User: What surface does this nanobody cover on its target, a lysozyme inhibitor LprI family protein from Enterobacterales?

Target: MKKILVFLLVMSPAAYVSASECGDAMTQSAMNECVLKEYKASDKTLNQTYREVFKHTEGDQRKLLKAAQNAWIGYRDSDCKFQSYRSGEGAVRPMNMALCLKEKTIQRTTELKKMLDCPEGDVSCPI

Starting nanobody: QVQLVESGGGLVQAGGSLRLSCAASGFTISGAFAYWYRQAPGKEREWVAAISASGTKTRYADSVKGRFTISRDNAKNTVYLQMNSLKPEDTAVYYCNVLKQVRRHYYVEYWGQGTQVTVSA

Backbone model:
Amino acid sequence: MKKILVFLLVMSPAAYVSASECGDAMTQSAMNECVLKEYKASDKTLNQTYREVFKHTEGDQRKLLKAAQNAWIGYRDSDCKFQSYRSGEGAVRPMNMALCLKEKTIQRTTELKKMLDCPEGDVSCPI
Amino acid sequence: QVQLVESGGGLVQAGGSLRLSCAASGFTISGAFAYWYRQAPGKEREWVAAISASGTKTRYADSVKGRFTISRDNAKNTVYLQMNSLKPEDTAVYYCNVLKQVRRHYYVEYWGQGTQVTVSA
Repeated sequence: MKKILVFLLVMSPAAYVSASECGDAMTQSAMNECVLKEYKASDKTLNQTYREVFKHTEGDQRKLLKAAQNAWIGYRDSDCKFQSYRSGEGAVRPMNMALCLKEKTIQRTTELKKMLDCPEGDVSCPI
Repeated sequence: QVQLVESGGGLVQAGGSLRLSCAASGFTISGAFAYWYRQAPGKEREWVAAISASGTKTRYADSVKGRFTISRDNAKNTVYLQMNSLKPEDTAVYYCNVLKQVRRHYYVEYWGQGTQVTVSA
């Protein structure tokens, strides 16, 4: 059954961790839509990860987690406005904004995931 | 001294060919998206062709498909538009446009000044 072993001839493009689907966008508008879609996907993954961490908290710790996440959202949005300020007045600014938002969202997701991967008894882990 | 400069435009009879060049200076086009646009008198600027950042994919407006070919030569830091079977309707100023990632998650857009193409009947 050789066809089952055509293993990734499709070798799906080392469609890398980067914005691979956006590499083929053929207009500025298409690029903006693609990057925005990638950001929304990263935000969904963040929310899923946050809910998993949330399940491991209760009482005052849970309140602190919510407060930290809300503060982080405020930081993300404000810093990305700052970082994209000099992109000019054109369509590139929303693209750079969405790229910034995506990068920070992925980084926060990584931070939260590390809390879930802590070895039993590791006192450096908050949960 | 960052700029894109188009050249190769001119007057040509219908059915003829022209090759436009778009030379970049002050930055490299390697890994950048590149586009050609055109603007006829009294009309809005319209997209003509695109080449992906990897250089492996090209796309064309329906009005030029099969007649125009976009390409790039990263060693010469230049984007090309080969225009064959030219028609009077192709008369326009042709603009080169490059979308370059200049750092992680940040792009800058560059435009050339344009080159005139005139196709006589």

Reply: It covers a largely helical patch. On the target, Met26, Met31, Val92, Met95 and Leu99 offer nonpolar surface, alongside polar Ser87 and Asn96 and acidic Asp24 and Glu103. Numbering runs sequentially along each chain, without an antibody numbering scheme. All structures and binding outcomes here are computed, not measured.

User: With the starting nanobody as the incumbent, how does the candidate Lys57Arg/Tyr106Asp fare?

Reply: Lys57, in CDR2, forms a salt bridge with the target's Asp24. Tyr106, in CDR3, hydrogen-bonds to the target's Ser87 and rests against Asn96. Predicted binding is weaker, and the complex is too uncertain to assign new contacts. Arginine keeps the positive charge, so replacing a large ring with a short acid is the likelier problem, though the edits are not separated.

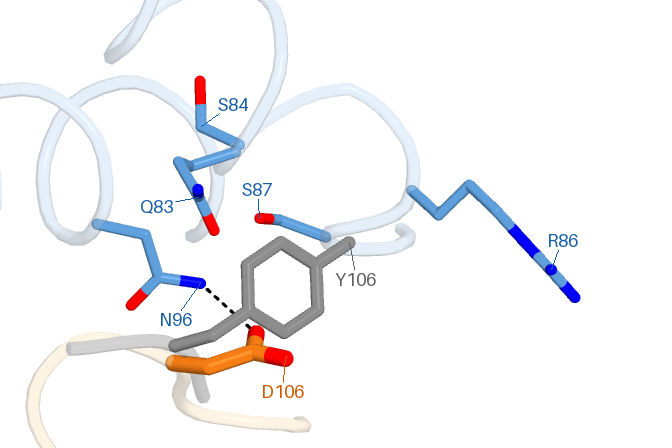
Tyr106Asp, with the old side chain gray, the new one orange and target residues, including Ser87 and Asn96, blue. These views use one predicted model apiece and draw its polar contacts as dashes; the description keeps to bonds found in a majority of the models.

User: What about Lys57Asn/Tyr106Val?

Reply: These edits replace the same partners of the target's Asp24, Ser87 and Asn96. The candidate is a poorer predicted binder, with no reliable placement. Asparagine cannot make a salt bridge, and valine lacks tyrosine's reach and hydroxyl, so either could be responsible.

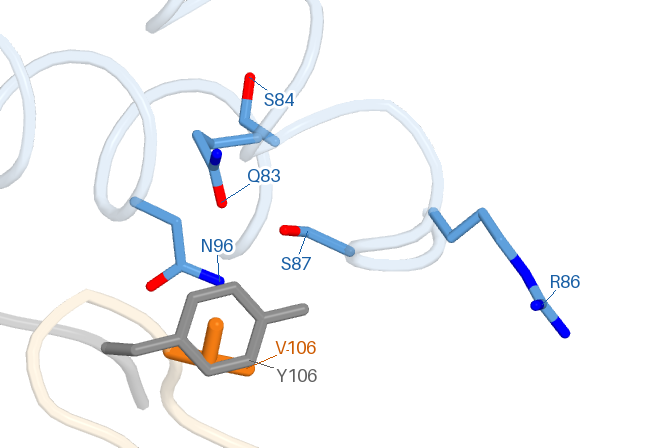
Tyr106Val beside the target's Ser87 and Asn96.

User: And Leu99Ala on the binder?

Reply: The binder's Leu99, in CDR3, lies against the target's Met95. Shortening it is expected to reduce affinity. The new arrangement is uncertain, but this lone edit suggests that leucine fills nonpolar space that a methyl group cannot.

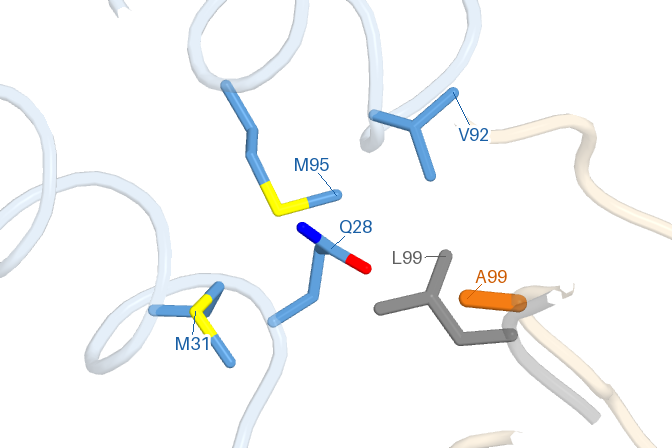
The binder's Leu99Ala near the target's Met31, Val92 and Met95.

User: What does Phe33Leu/Tyr107Gly do?

Reply: Phe33, in CDR1, touches the target's Gly23 and Met31. Tyr107, in CDR3, covers the target's Met95 and Leu99, while its backbone hydrogen-bonds to Asn96. The pair is predicted to impair binding, and no dependable complex emerges. Both edits remove rings from methionine surfaces, and glycine may also loosen the loop.

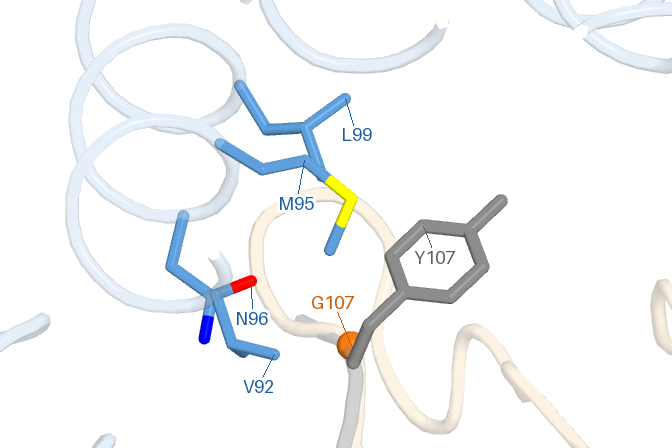
Tyr107Gly with the target's Met95, Asn96 and Leu99.

User: How about Ser52Ala/Tyr106Phe?

Reply: Ser52, in CDR2, only grazes the target's Gly23, Asp24 and Met26, while Tyr106 hydrogen-bonds to Ser87. Predicted binding is essentially unchanged, so the incumbent stays. Ala52 brushes Gly23, and Phe106 lies against Ser87 and Asn96 without the hydrogen bonds. The ring may matter more than its hydroxyl here.

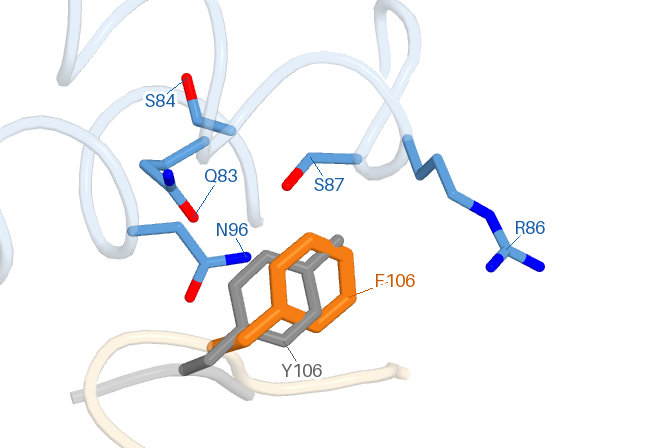
Tyr106Phe near the target's Ser87 and Asn96.

User: What happens with His105Asn?

Reply: His105, in CDR3, sits against the target's Leu99 and Glu103. Predicted binding is stronger, and this candidate becomes the incumbent. Asn105 keeps those contacts and adds a hydrogen bond to Glu103. Its amide is probably better placed than the histidine ring to donate to that carboxylate.

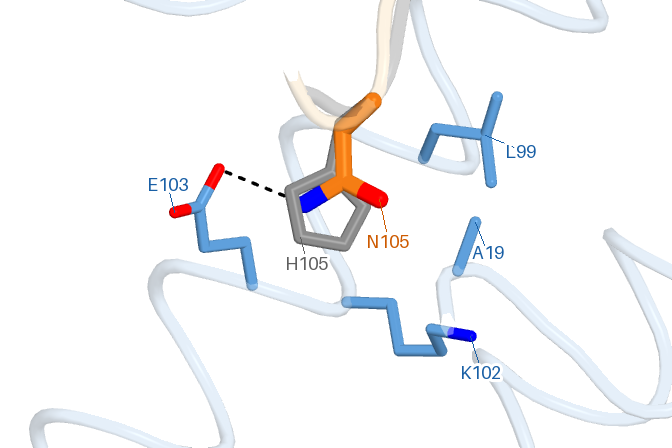
His105Asn beside the target's Leu99 and Glu103.

User: With Asn105 in place, what about Ala50Tyr/Tyr107Gly?

Reply: Ala50, in CDR2, touches the target's Met26, and Tyr107 covers Met95 and Leu99 on the target. This candidate is a much poorer predicted binder, with no trustworthy pose. Tyrosine may crowd Met26 while glycine leaves the nonpolar patch uncovered, but their shares are unknown.

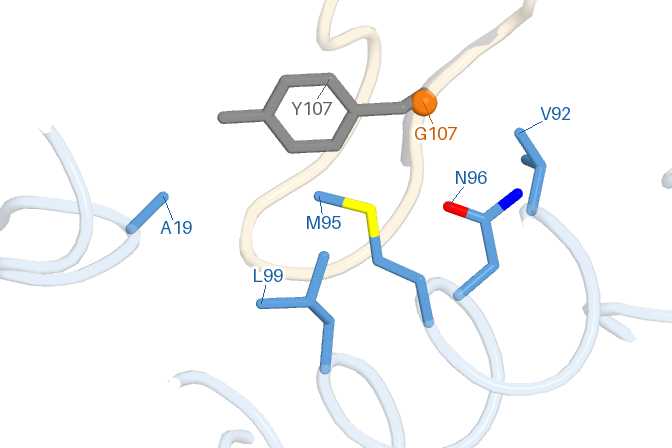
Tyr107Gly, laid onto the earlier design's pose, near the target's Met95, Asn96 and Leu99.

User: And Lys57Asn/Tyr107Gln?

Reply: Lys57 pairs with the target's Asp24, and Tyr107 lies on its Met95 and Leu99. Predicted binding is greatly reduced, and the new contacts cannot be read reliably. Losing the charge pair and putting a polar amide on nonpolar surface could both contribute.

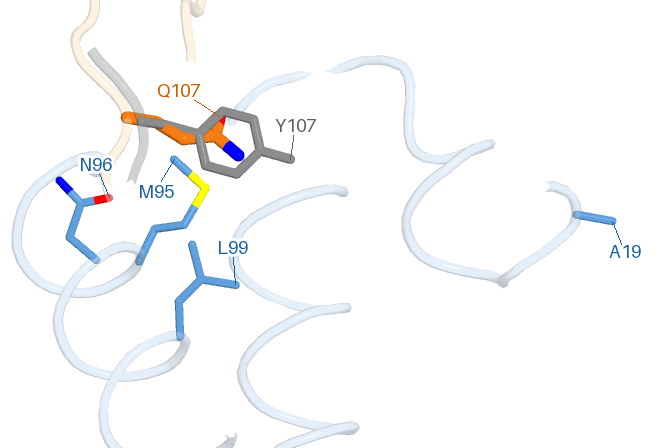
Tyr107Gln with the target's Met95, Asn96 and Leu99.

User: How does Ala50Ile/Tyr106Phe compare?

Reply: Ala50 meets the target's Met26, while Tyr106 hydrogen-bonds to Ser87 and touches Asn96. The edits are expected to reduce affinity, and the binder's placement becomes uncertain. Since Phe106 is tolerated alongside Ala52, suspicion falls on the branched isoleucine, which may be too bulky at position 50.

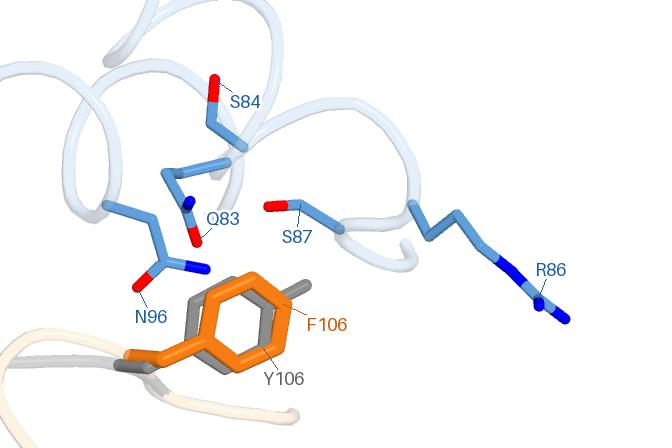
Tyr106Phe beside the target's Ser87 and Asn96.

User: What about Phe33Val/Ala50Lys?

Reply: Phe33 rests on the target's Gly23 and Met31, and Ala50 on Met26. Predicted binding is much weaker, without a credible complex to inspect. Valine offers less surface than a ring, and lysine brings a long, charged side chain toward a methionine. Either could disrupt the fit.

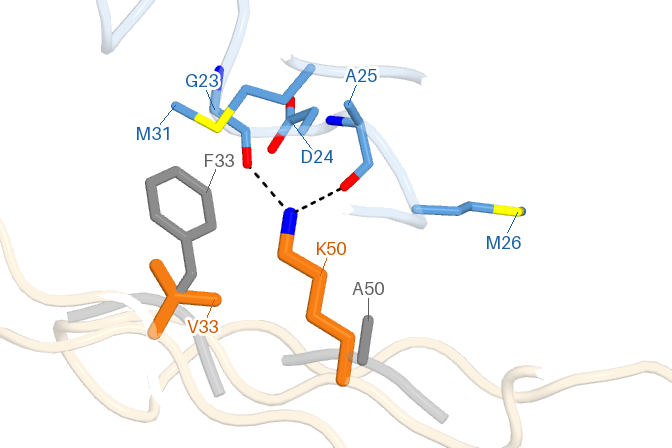
Phe33Val/Ala50Lys near the target's Gly23, Met26 and Met31.

User: And Phe33Tyr alone?

Reply: The old ring touches the target's Gly23 and Met31. Predicted binding stays about the same, and the incumbent is kept. Tyr33 still contacts Met31 and hydrogen-bonds to the backbone of Gly23. That bond may only repay the cost of taking a hydroxyl out of water.

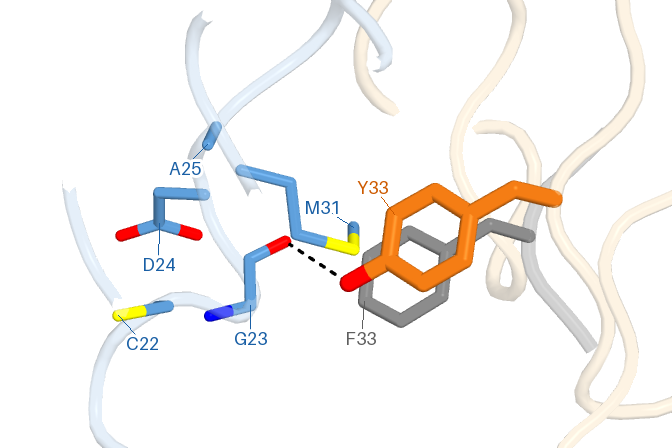
Phe33Tyr with the target's Gly23 and Met31.

User: What does Ala34Leu/Ala53Pro do?

Reply: Neither Ala34 in CDR1 nor Ala53 in CDR2 has a consistent contact with the target. The pair is expected to enhance affinity greatly, making this the new incumbent. The new residues make no lasting contact either, but their surroundings shift. The binder's Phe33 and Lys57 now touch the target's Met26, and its Tyr35 hydrogen-bonds to the Met26 backbone. Ala50 leaves Met26, and Lys57 no longer nestles against the target's Asp24. Leucine may fill space within the nanobody and proline may stiffen CDR2, but neither can be credited alone.

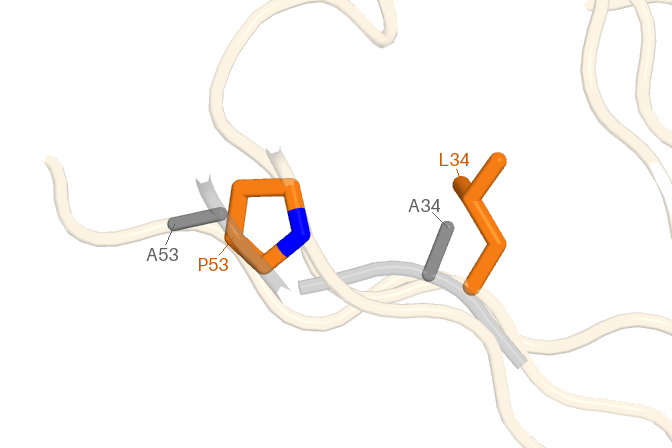
Ala34Leu/Ala53Pro, with no target residue close enough to be drawn.

User: From there, how does Arg59Gly/Tyr107Phe fare?

Reply: Arg59, in CDR2, lies along the target's Met26. Tyr107 covers the target's Met95 and Leu99 and bonds to Asn96 through its backbone. Predicted binding is reduced. Phe107 preserves those contacts, whereas Gly59 hardly reaches Met26. The binder's Phe33 and Ser52 lose their packing with Met26 and Tyr35 its hydrogen bond, while Trp47 and Ala50 engage it instead. This points toward the loss of arginine's long side chain, without isolating it.

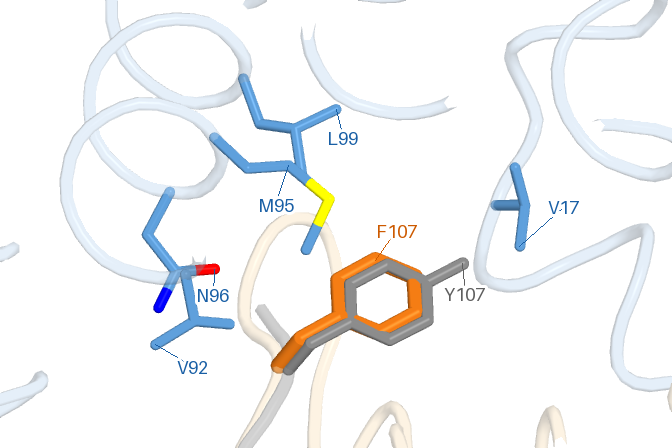
Tyr107Phe near the target's Met95, Asn96 and Leu99.

User: What about Arg103Asp/Tyr106Glu?

Reply: The binder's Arg103, in CDR3, just skims the target's Gln83, while Tyr106 engages Ser87 and Asn96. These edits are predicted to impair binding severely, leaving the pose unresolved. The ring is lost, and two new acids in this loop may be unwelcome near the target's Glu103.

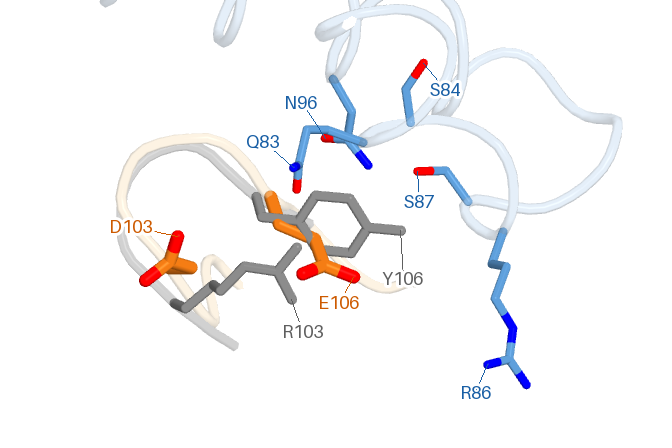
Arg103Asp/Tyr106Glu with the target's Gln83, Ser87 and Asn96.

User: And Ser52Asn/Glu109Ser?

Reply: Ser52 now touches the target's Met26, and Glu109, in CDR3, touches Val92. The candidate is a better predicted binder and becomes the incumbent. Asn52 and Ser109 keep the same partners, so the contacts do not explain the gain. Removing a charge beside nonpolar Val92 could help, but so could the edit at position 52.

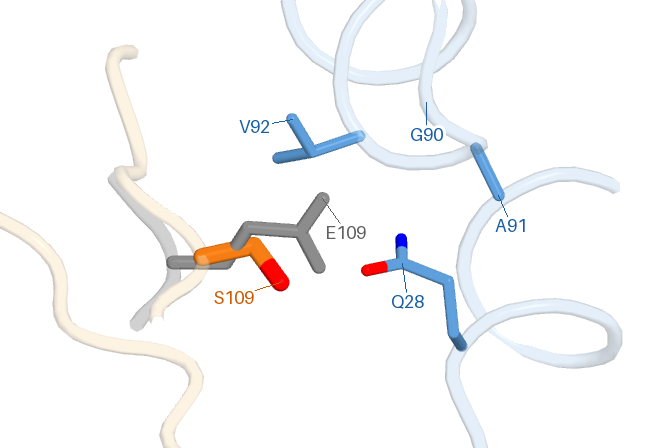
Glu109Ser beside the target's Val92.

User: Which design is best overall?

Reply: That incumbent, carrying Ala34Leu/Ser52Asn/Ala53Pro/His105Asn/Glu109Ser. Its predicted binding is much stronger than the starting nanobody's, and its interface is modelled with confidence.

Final nanobody: QVQLVESGGGLVQAGGSLRLSCAASGFTISGAFLYWYRQAPGKEREWVAAINPSGTKTRYADSVKGRFTISRDNAKNTVYLQMNSLKPEDTAVYYCNVLKQVRRNYYVSYWGQGTQVTVSA

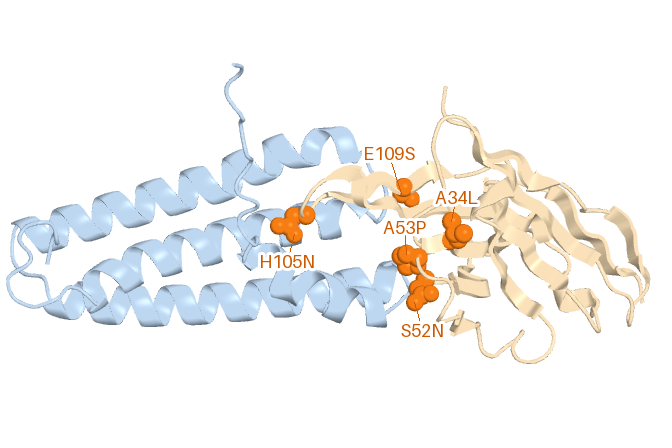
The whole final complex, with the target pale blue, the binder pale orange and side chains that differ from the start as orange spheres.

User: What does this target want from a binder?

Reply: The predictions favor covering its methionines while pairing with the polar groups around them. In CDR3, that means leucine at binder position 99 against the target's Met31, Val92 and Met95, and an aromatic ring at 107 over its Met95 and Leu99. Position 106 suits a ring beside the target's Ser87 and Asn96, with the hydroxyl apparently optional. The target's Glu103 takes a salt bridge from Arg104 and a hydrogen bond from Asn105, and Ser109 sits by its Val92.

Around the target's Met26, the favored arrangement has an aromatic residue at binder position 33, Tyr35 bonding to the target backbone, Asn52 and Arg59 alongside, and Lys57 also pairing with the target's Asp24. Leu34 and Pro53 are favored together, apparently by shaping the loops.

The predictions disfavor alanine at binder position 99. More tentatively, because these edits come in pairs, they argue against losing the rings at 33, 106 or 107, enlarging Ala50, neutralizing Lys57, replacing Arg59 with glycine, or putting acids at binder positions 103 and 106.